Interviewer: How does a small protein grip a surface that mixes a strand's backbone groups, greasy side chains and a polar loop? That is the problem posed by this site on RuvC, the Holliday junction nuclease from Mycobacteriaceae.

The target is: MIVAGIDPSLTSTGVAILEHGNPAYLHAVGHGGRDGASYDHRSRRIVSQCRTITGILATWTLDLAVIEGPAYAHANAYTHDGAGLWWGLYSALRARKIPTAVIAPKTRARWATGNGNADKKAVLAAVRTWWPNTTIRNHDIADALALATIGAHHHGDPMPFPTKPRHTLALEAIAWP

The starting minibinder is: IDEDEIESNFFKGGKEYAVIDGVLYRIERDEKGEAKKILVKELPDNELDPAKTKKIVEEYSKK

Here is the predicted structure of the unmutated complex.
């Protein structure tokens, strides 16, 4: 199976592709915003990510995309932009009829580490143990790679580690396409 | 090699490729796990798009 993991972020969207349970592509896409940016500049930042990500994803025949669901702790000046990016990416996937699952951040964390409240440092550490000879630059890539790994596991691809009962049980709440 | 400088990674034919500061490298690891980078191609701005970079990786990996 060819599975994409996507963790949307205005500053750094993690993108990972697994081919038959092995990493094929890892990228953190995006850049920081500027205080007082015009709506035109904010729009171009969002569109730039969407074009880059959908463009690279189109170079594979994806069997599944796994996108992390939105989880906003506090509304801020960019809450609207973050929602726009998320819907832009989700809508582009579905416009191409790519089967798409949405996974909550706590589900990703629990699946990767056994702890739904694990921080990004703990998730990064866990993901690096799965592919110790693969460069996994930062937590944004690690989160995307964890999402892709969950999707690959669901489809029965081989895992680089011995799976445990939690790797099946943690998926029961997910609406698979 | 400084892994924090890696912009993107591609994996093809059992080999790792990385874009660092606009340059595509192949990454090799020795028996100690230490990585070194081998120049593949300096990428002009119009080839920094990941879809185009992927094509370059695919062509190079056929060697």
């Amino acid at each position: 199976m060819i599975v994409a993991g996507i963790d949307p972020s205005l500053t750094s969207t993690g993108v990972a592709i697994l081919e038959h349970g092995n990493p094929a592509y890892l990228h953190a896409v995006g850049h920081g915003g500027r205080d007082g940016a015009s709506y035109d500049h904010r729009s171009r930042r969002i569109v730039s990510q969407c074009r880059t990500i959908t463009g690279i994803l189109a170079t594979w025949t994806l069997d599944l995309a796994v996108i992390e669901g939105p989880a906003y702790a506090h509304a801020n000046a960019y809450t609207h932009d973050g929602a726009g990016l998320w819907w832009g990416l989700y809508s582009a996937l579905r416009a191409r009829k790519i089967p798409t699952a949405v996974i909550a951040p706590k589900t990703r964390a629990r699946w990767a580490t056994g702890n739904g409240n694990a921080d990004k440092k703990a998730v990064l550490a866990a993901v690096r143990t799965w592919w110790p000879n693969t460069t996994i630059r930062n937590h944004d890539i690690a989160d995307a790679l964890a999402l892709a790994t969950i999707g690959a596991h669901h489809h029965g691809d081989p895992m680089p580690f011995p799976t445990k009962p939690r790797h099946t049980l943690a998926l029961e709440a997910i609406a698979w396409p | 090699i400084d892994e924090d400088e890696i912009e993107s990674n591609f994996f093809k034919g059992g080999k790792e490729y990385a874009v660092i500061d606009g340059v595509l490298y192949r990454i090799e690891r020795d028996e100690k796990g230490e990585a070194k980078k081998i120049l593949v191609k300096e990428l002009p701005d119009n080839e920094l798009d990941p879809a185009k970079t992927k094509k370059i990786v695919e062509e190079y990996s056929k060697k």

Designer: The binder's first strand pairs with the target's strand at Ala24 and Leu26. Its helix meets the target's helix around Ile56, while polar side chains reach the target loop holding Thr135. All structures and binding effects here are computed predictions, not measurements.

Interviewer: The first step is Glu3→Asp + Phe10→Val. These binder residues touch the target's Thr135 and Tyr25, respectively. What happens?

Designer: A large predicted loss. Asp3 makes no lasting contact, and although Val10 still reaches Tyr25, the binder's Pro50 no longer does. Valine may offer too little surface, but either substitution could be responsible.

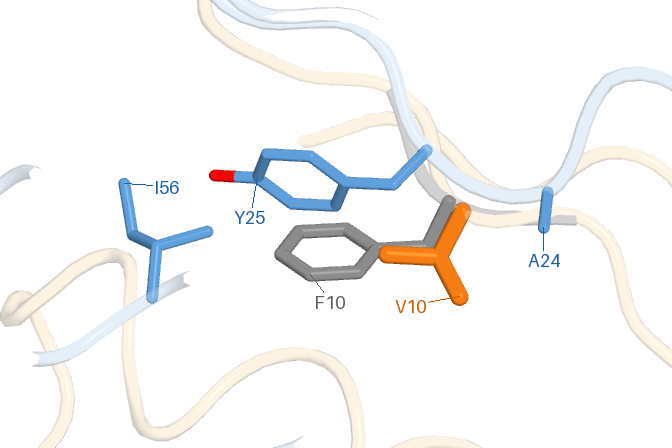
Phe10→Val near target Ala24, Tyr25 and Ile56, with the old side chain gray, the new one orange and target residues blue. The close-ups each come from a single predicted structure, whose polar contacts are dashed; only those that persist from model to model count as bonds in the text.

Interviewer: And Phe10→Arg + Phe11→Tyr? Phe11 nestles among the target's Pro23, Ala24, Leu26 and Thr134, and pairs its backbone with Ala24.

Designer: The predicted loss is large, and the binder cannot be placed reliably. A charged arginine may suit the spot beside target Tyr25 poorly, though this pair cannot separate the effects.

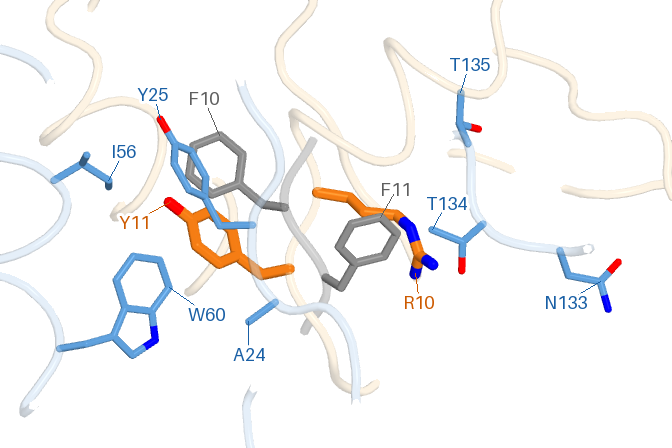
Phe10→Arg + Phe11→Tyr, overlaid on the earlier pose, near target Ala24, Tyr25 and Thr134.

Interviewer: What about Glu3→Asp + Asn9→Ile? Asn9 pairs its backbone with target Leu26.

Designer: Essentially no predicted change, so the starting design remains the current lead. Ile9 keeps the pairing and touches target Thr135, while Asp3 leaves Thr135 for target Arg137. Since Asp3 is tolerated here, Val10 becomes the likelier cause of the first loss.

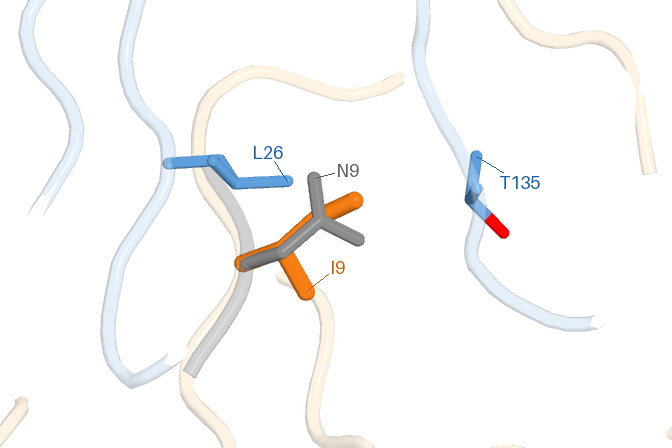
Asn9→Ile beside target Leu26 and Thr135.

Interviewer: Next is Glu16→Thr + Arg29→Lys. Both original residues hydrogen-bond to target Thr135, and Arg29 also bonds to the backbone of target Asn133.

Designer: That gives a clear predicted loss. Neither replacement holds on to the target. Threonine is probably too short, and lysine lacks arginine's broad fan of hydrogen-bond donors.

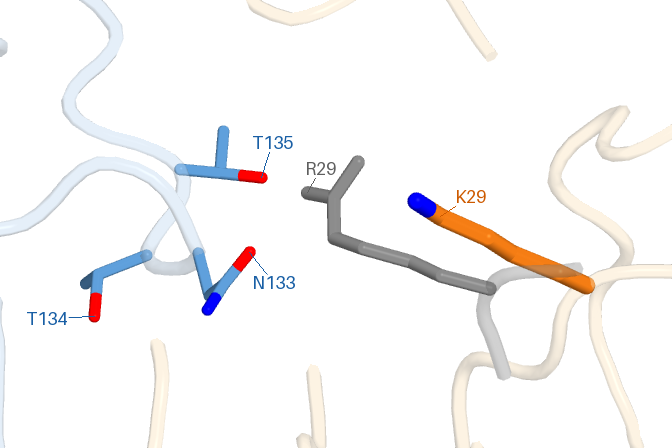
Arg29→Lys near target Asn133, Thr134 and Thr135.

Interviewer: How does Asn9→Trp + Lys54→Leu fare? Lys54 lies against the target's Ile56, Thr59 and Trp60, hydrogen-bonding to Thr59's side chain and backbone.

Designer: It brings a large predicted loss, and the binder shifts. Trp9 touches target Leu26, Thr135, Arg137 and Ile141, but the backbone bond to Leu26 passes to binder Phe11. Leu54 meets target Tyr25 and Ile56 and cannot replace lysine's hydrogen bonds. Tryptophan's bulk may be pushing the strand out of register.

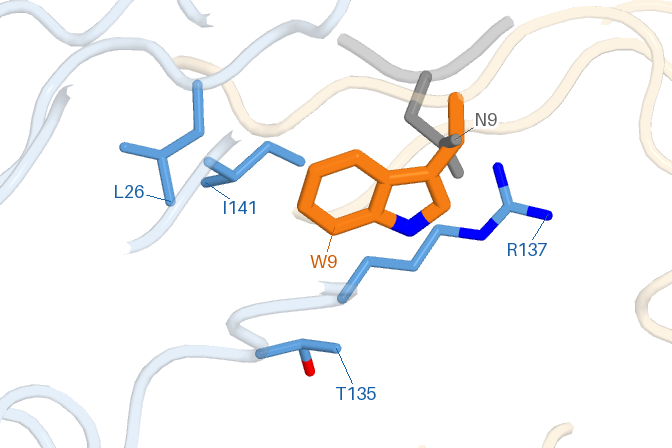
Asn9→Trp, with the old binder overlaid on the new pose, near target Leu26, Thr135, Arg137 and Ile141.

Interviewer: Take Glu16→Arg + Lys54→Gln, which replaces the binder's hydrogen-bond partners for target Thr135 and Thr59.

Designer: Another large predicted loss, with no dependable binding arrangement. Position 16 reverses charge and trades an acceptor for donors, while position 54 loses charge and reach. Either could matter.

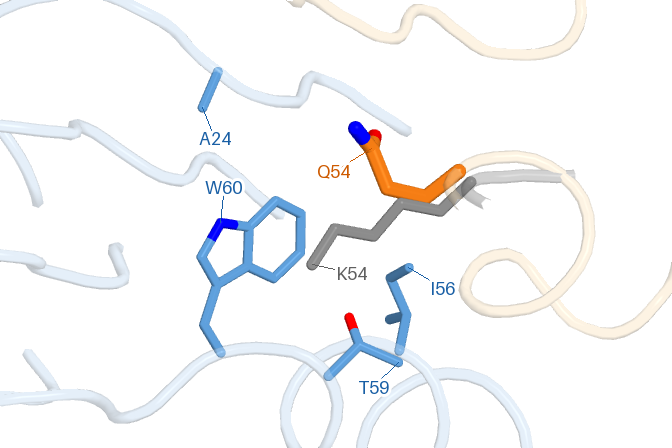
Lys54→Gln, overlaid on the earlier pose, near target Ile56, Thr59 and Trp60.

Interviewer: And Asn9→Pro + Pro50→Ile? Besides the strand pairing at 9, this involves Pro50, which sits among the target's Tyr25, His27, Thr52 and Ile56.

Designer: The prediction is a large loss, leaving the binder's position uncertain. Proline has no backbone NH, so it probably disrupts pairing with target Leu26. That could mask whatever Ile50 does.

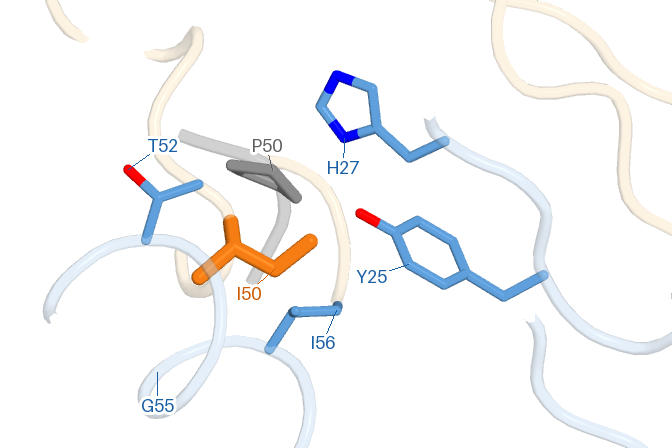
Pro50→Ile, overlaid on the earlier pose, near target Tyr25, His27, Thr52 and Ile56.

Interviewer: Now Phe11→Pro + Glu16→Thr, at the residues bonding to target Ala24 and Thr135.

Designer: A large loss is predicted, and no trustworthy complex emerges. Proline removes both the aromatic ring and a backbone donor, plausibly undoing the strand pairing. Thr16 also featured in an earlier loss.

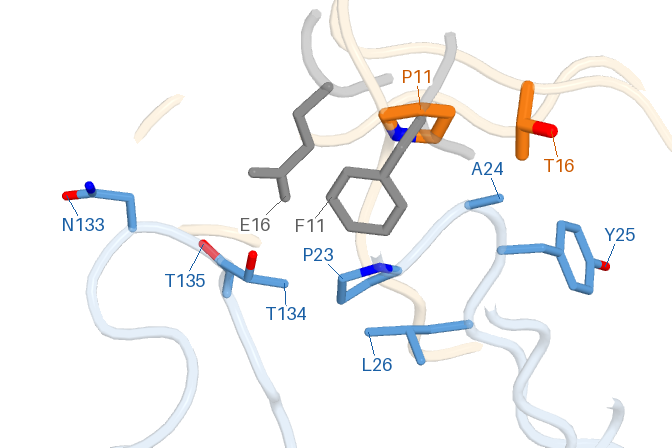
Phe11→Pro + Glu16→Thr near target Pro23, Ala24, Leu26 and Thr135.

Interviewer: What of Phe11→Met + Arg29→Leu? The ring rests by target Pro23 and Leu26, and the arginine bonds to target Asn133 and Thr135.

Designer: This too is a large predicted loss, without a reliable placement. Methionine is greasy but flexible and may not substitute for a flat ring. Leucine's side chain cannot hydrogen-bond at all.

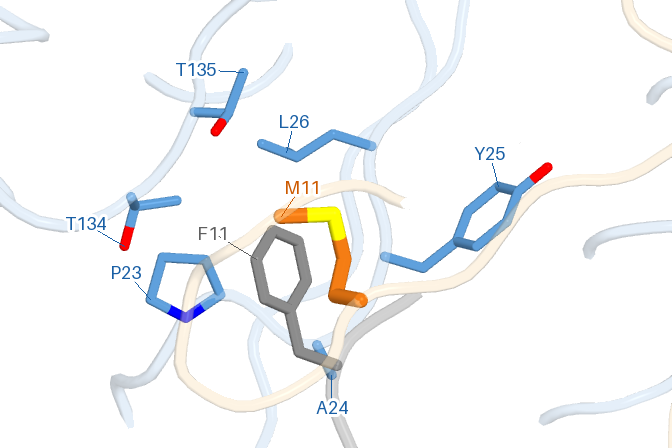
Phe11→Met near target Pro23, Ala24, Leu26 and Thr134.

Interviewer: Consider Phe11→Gln + Lys54→Tyr, changing that same ring and the lysine at target Thr59.

Designer: The pair produces a large predicted loss, and how it would dock is unclear. Glutamine puts a polar amide into a largely nonpolar patch, and rigid tyrosine may be unable to follow lysine's path.

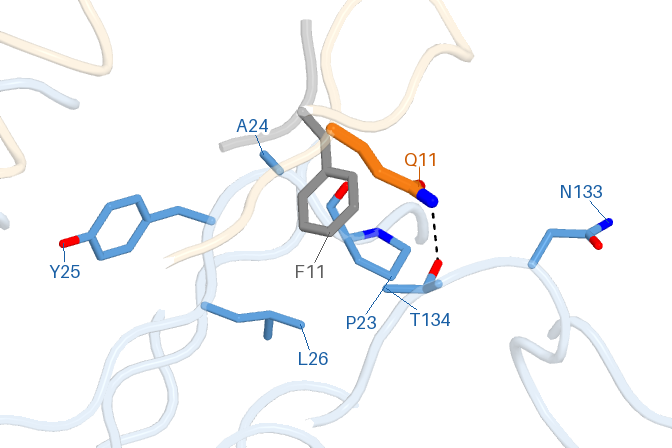
Phe11→Gln near target Pro23, Ala24, Leu26 and Thr134.

Interviewer: How about Glu16→Asp + Ala51→Gly? Glu16 bonds to target Thr135, while Ala51 only grazes target Gly55, Ile56 and Thr59.

Designer: The result is a large predicted loss. Yet Asp16 bonds to both the side chain and backbone of Thr135, and Gly51 still brushes Thr59. Binder Asp4, Ile6 and Pro50 each lose contact somewhere, but the contacts don't explain so large a drop. Glycine may loosen the helix, or the shorter acid may tug the binder inward.

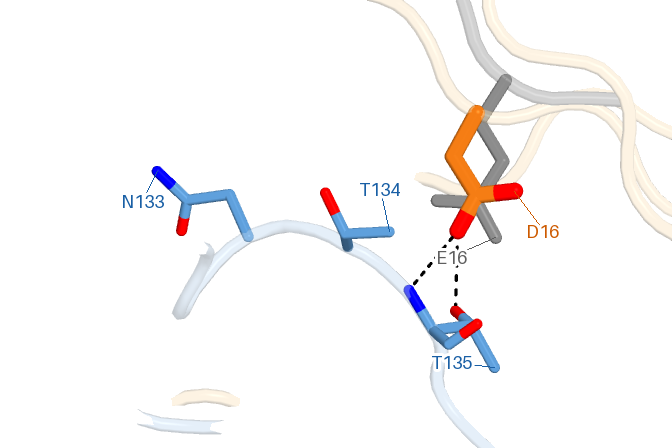
Glu16→Asp near target Asn133, Thr134 and Thr135.

Interviewer: Then Ser8→Ala + Phe11→Thr. Ser8 touches target His27, and Phe11 covers the patch by target Pro23.

Designer: Again the predicted loss is large, with no convincing docked structure. Threonine suits strands, but is probably too small to fill the ring's place. Alanine's share is unknown.

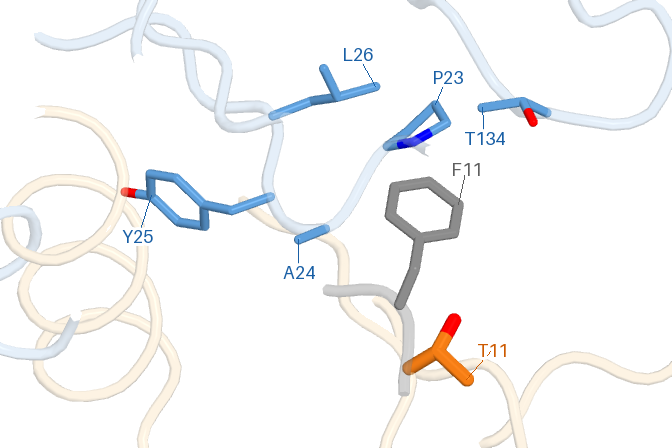
Phe11→Thr, overlaid on the earlier pose, near target Pro23, Ala24, Leu26 and Thr134.

Interviewer: What follows from Asp4→Ile + Ala51→Tyr? Asp4 has a backbone hydrogen bond with target Arg137, and Ala51 skims the target's helix.

Designer: A clear predicted loss. Ile4 hardly reaches Arg137. Tyr51 leans on target Thr59, but binder Pro50 loses target Tyr25 and Thr52, and binder Lys54 loses target Ile56. The larger ring may be wedging the helices apart.

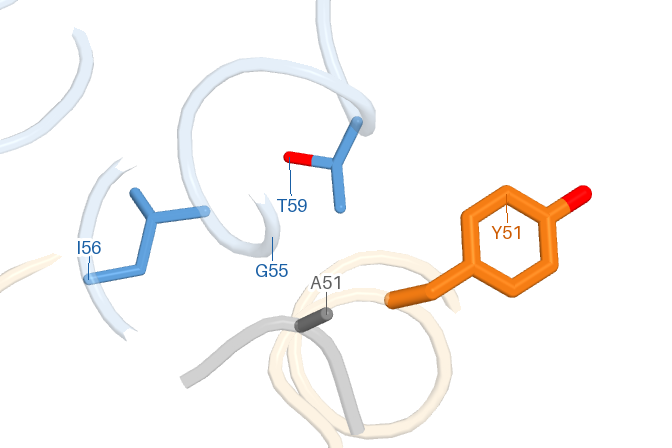
Ala51→Tyr near target Gly55, Ile56 and Thr59.

Interviewer: And Arg29→Ser + Lys54→Pro, where long side chains reach target Asn133 and Thr135 on one side and Thr59 on the other?

Designer: The predictions show a large loss and no well-defined complex. Serine probably cannot span the gap, and proline both removes the amine and is likely to distort the binder's helix.

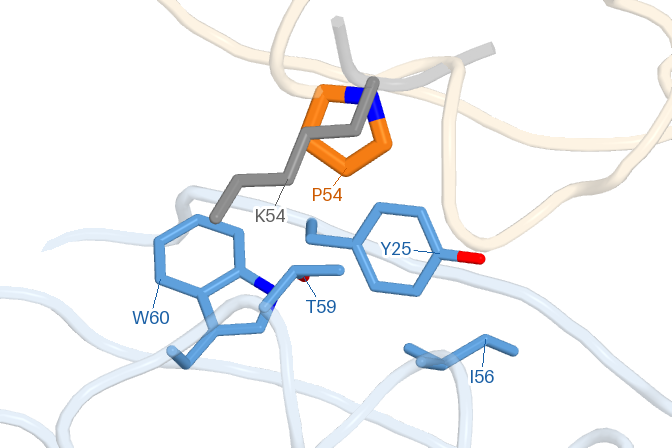
Lys54→Pro near target Ile56, Thr59 and Trp60.

Interviewer: Next, Phe10→Tyr + Glu31→Asp. Phe10 lies against target Tyr25, and Glu31 has no persistent target contact.

Designer: Predicted binding stays about level, and the current lead is still the starting design. Tyr10 keeps the Tyr25 contact, Asp31 stays clear of the target, and small contacts come and go elsewhere. Compared with valine and arginine, this suggests that an aromatic ring suits position 10.

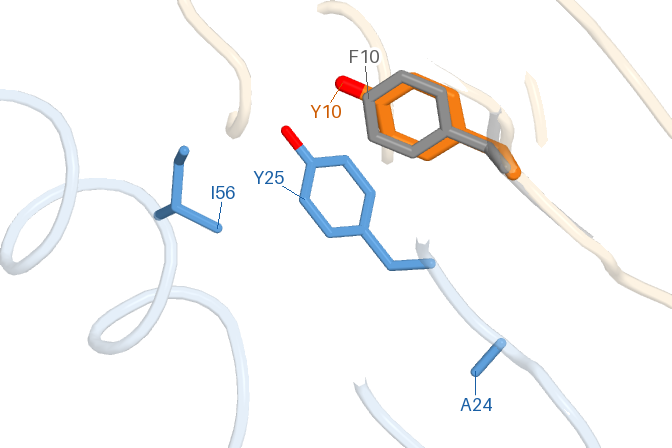
Phe10→Tyr near target Ala24, Tyr25 and Ile56.

Interviewer: What about Ser8→Val + Leu48→Lys? Ser8 touches target His27, while Leu48 sits in a loop with no regular target partner.

Designer: This is a clear predicted gain, and both substitutions enter the current lead. Val8 rests against target Tyr25 as well as His27. Binder Ala51 settles against target Ile56, though binder Ile6 leaves target Thr135. Valine favors strands and adds nonpolar surface, making it the likelier contributor, but Lys48 could help indirectly despite staying off the target.

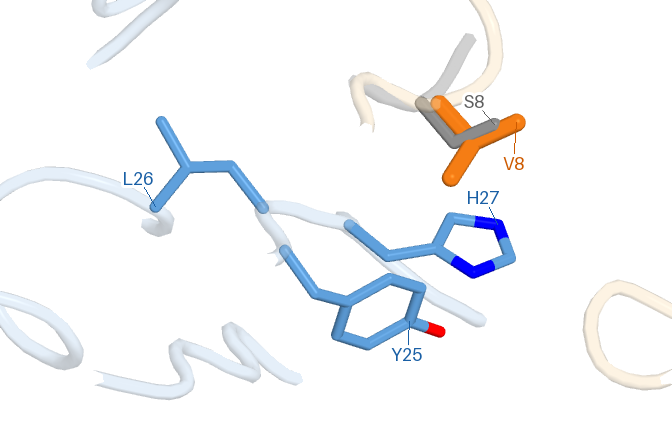
Ser8→Val beside target Tyr25, Leu26 and His27.

Interviewer: On that lead, take Asn9→Ile + Phe11→Tyr. The old residues pair with target Leu26 and Ala24, and the ring touches target Pro23, Ala24, Leu26 and Thr134.

Designer: Together they give a clear predicted gain over the current lead and are kept. Both backbone pairings survive, and Ile9 touches target Thr135. Tyr11 gives up Leu26 but hydrogen-bonds to Thr135's backbone, presumably through its hydroxyl. Ile9 appeared in a neutral step, so that bond may be the difference, though neither substitution is isolated. The earlier loss involving Tyr11 now points toward Arg10.

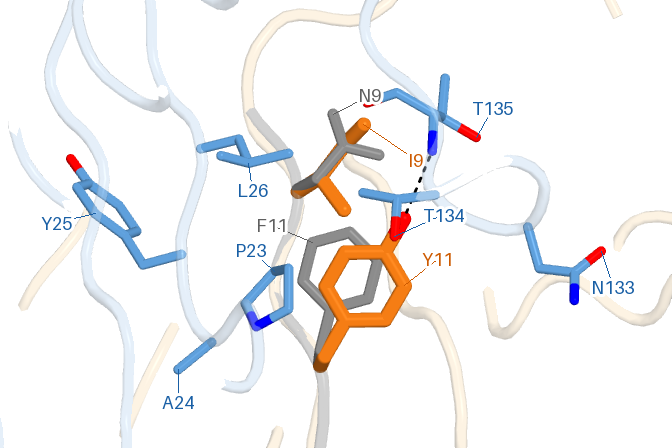
Asn9→Ile + Phe11→Tyr near target Pro23, Ala24, Leu26, Thr134 and Thr135.

Interviewer: Which design comes out best overall?

Designer: The one carrying Ser8→Val + Asn9→Ile + Phe11→Tyr + Leu48→Lys, a large predicted gain over the start, with a confidently modelled interface.

Its sequence is: IDEDEIEVIFYKGGKEYAVIDGVLYRIERDEKGEAKKILVKELPDNEKDPAKTKKIVEEYSKK

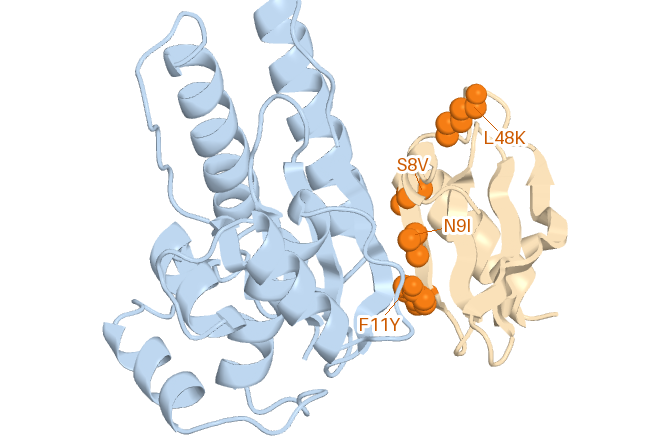
The final complex, with the target pale blue, the binder pale orange and side chains differing from the start as orange spheres.

Interviewer: So what does this target want from a binder?

Designer: The predictions favor a strand whose positions 9 and 11 pair with target Leu26 and Ala24. Along it, they favor branched nonpolar residues at 8 and 9, facing target Tyr25 and His27 on one side and Thr135 on the other. They favor rings at 10, against target Tyr25 and Ile56, and at 11, where tyrosine also reaches the backbone of target Thr135.

Around that strand, the favored design keeps Glu16 and Arg29 bonding to target Thr135, Pro50 tucked against the target's strand and helix, small Ala51, and Lys54 reaching target Thr59. The predictions disfavor proline in the pairing strand or at 54, tryptophan at 9, nonaromatic residues at 10 or 11, glycine or bulk at 51, and shortening the polar side chains at 16, 29 and 54. Because the substitutions came in pairs, each single-position preference remains an inference.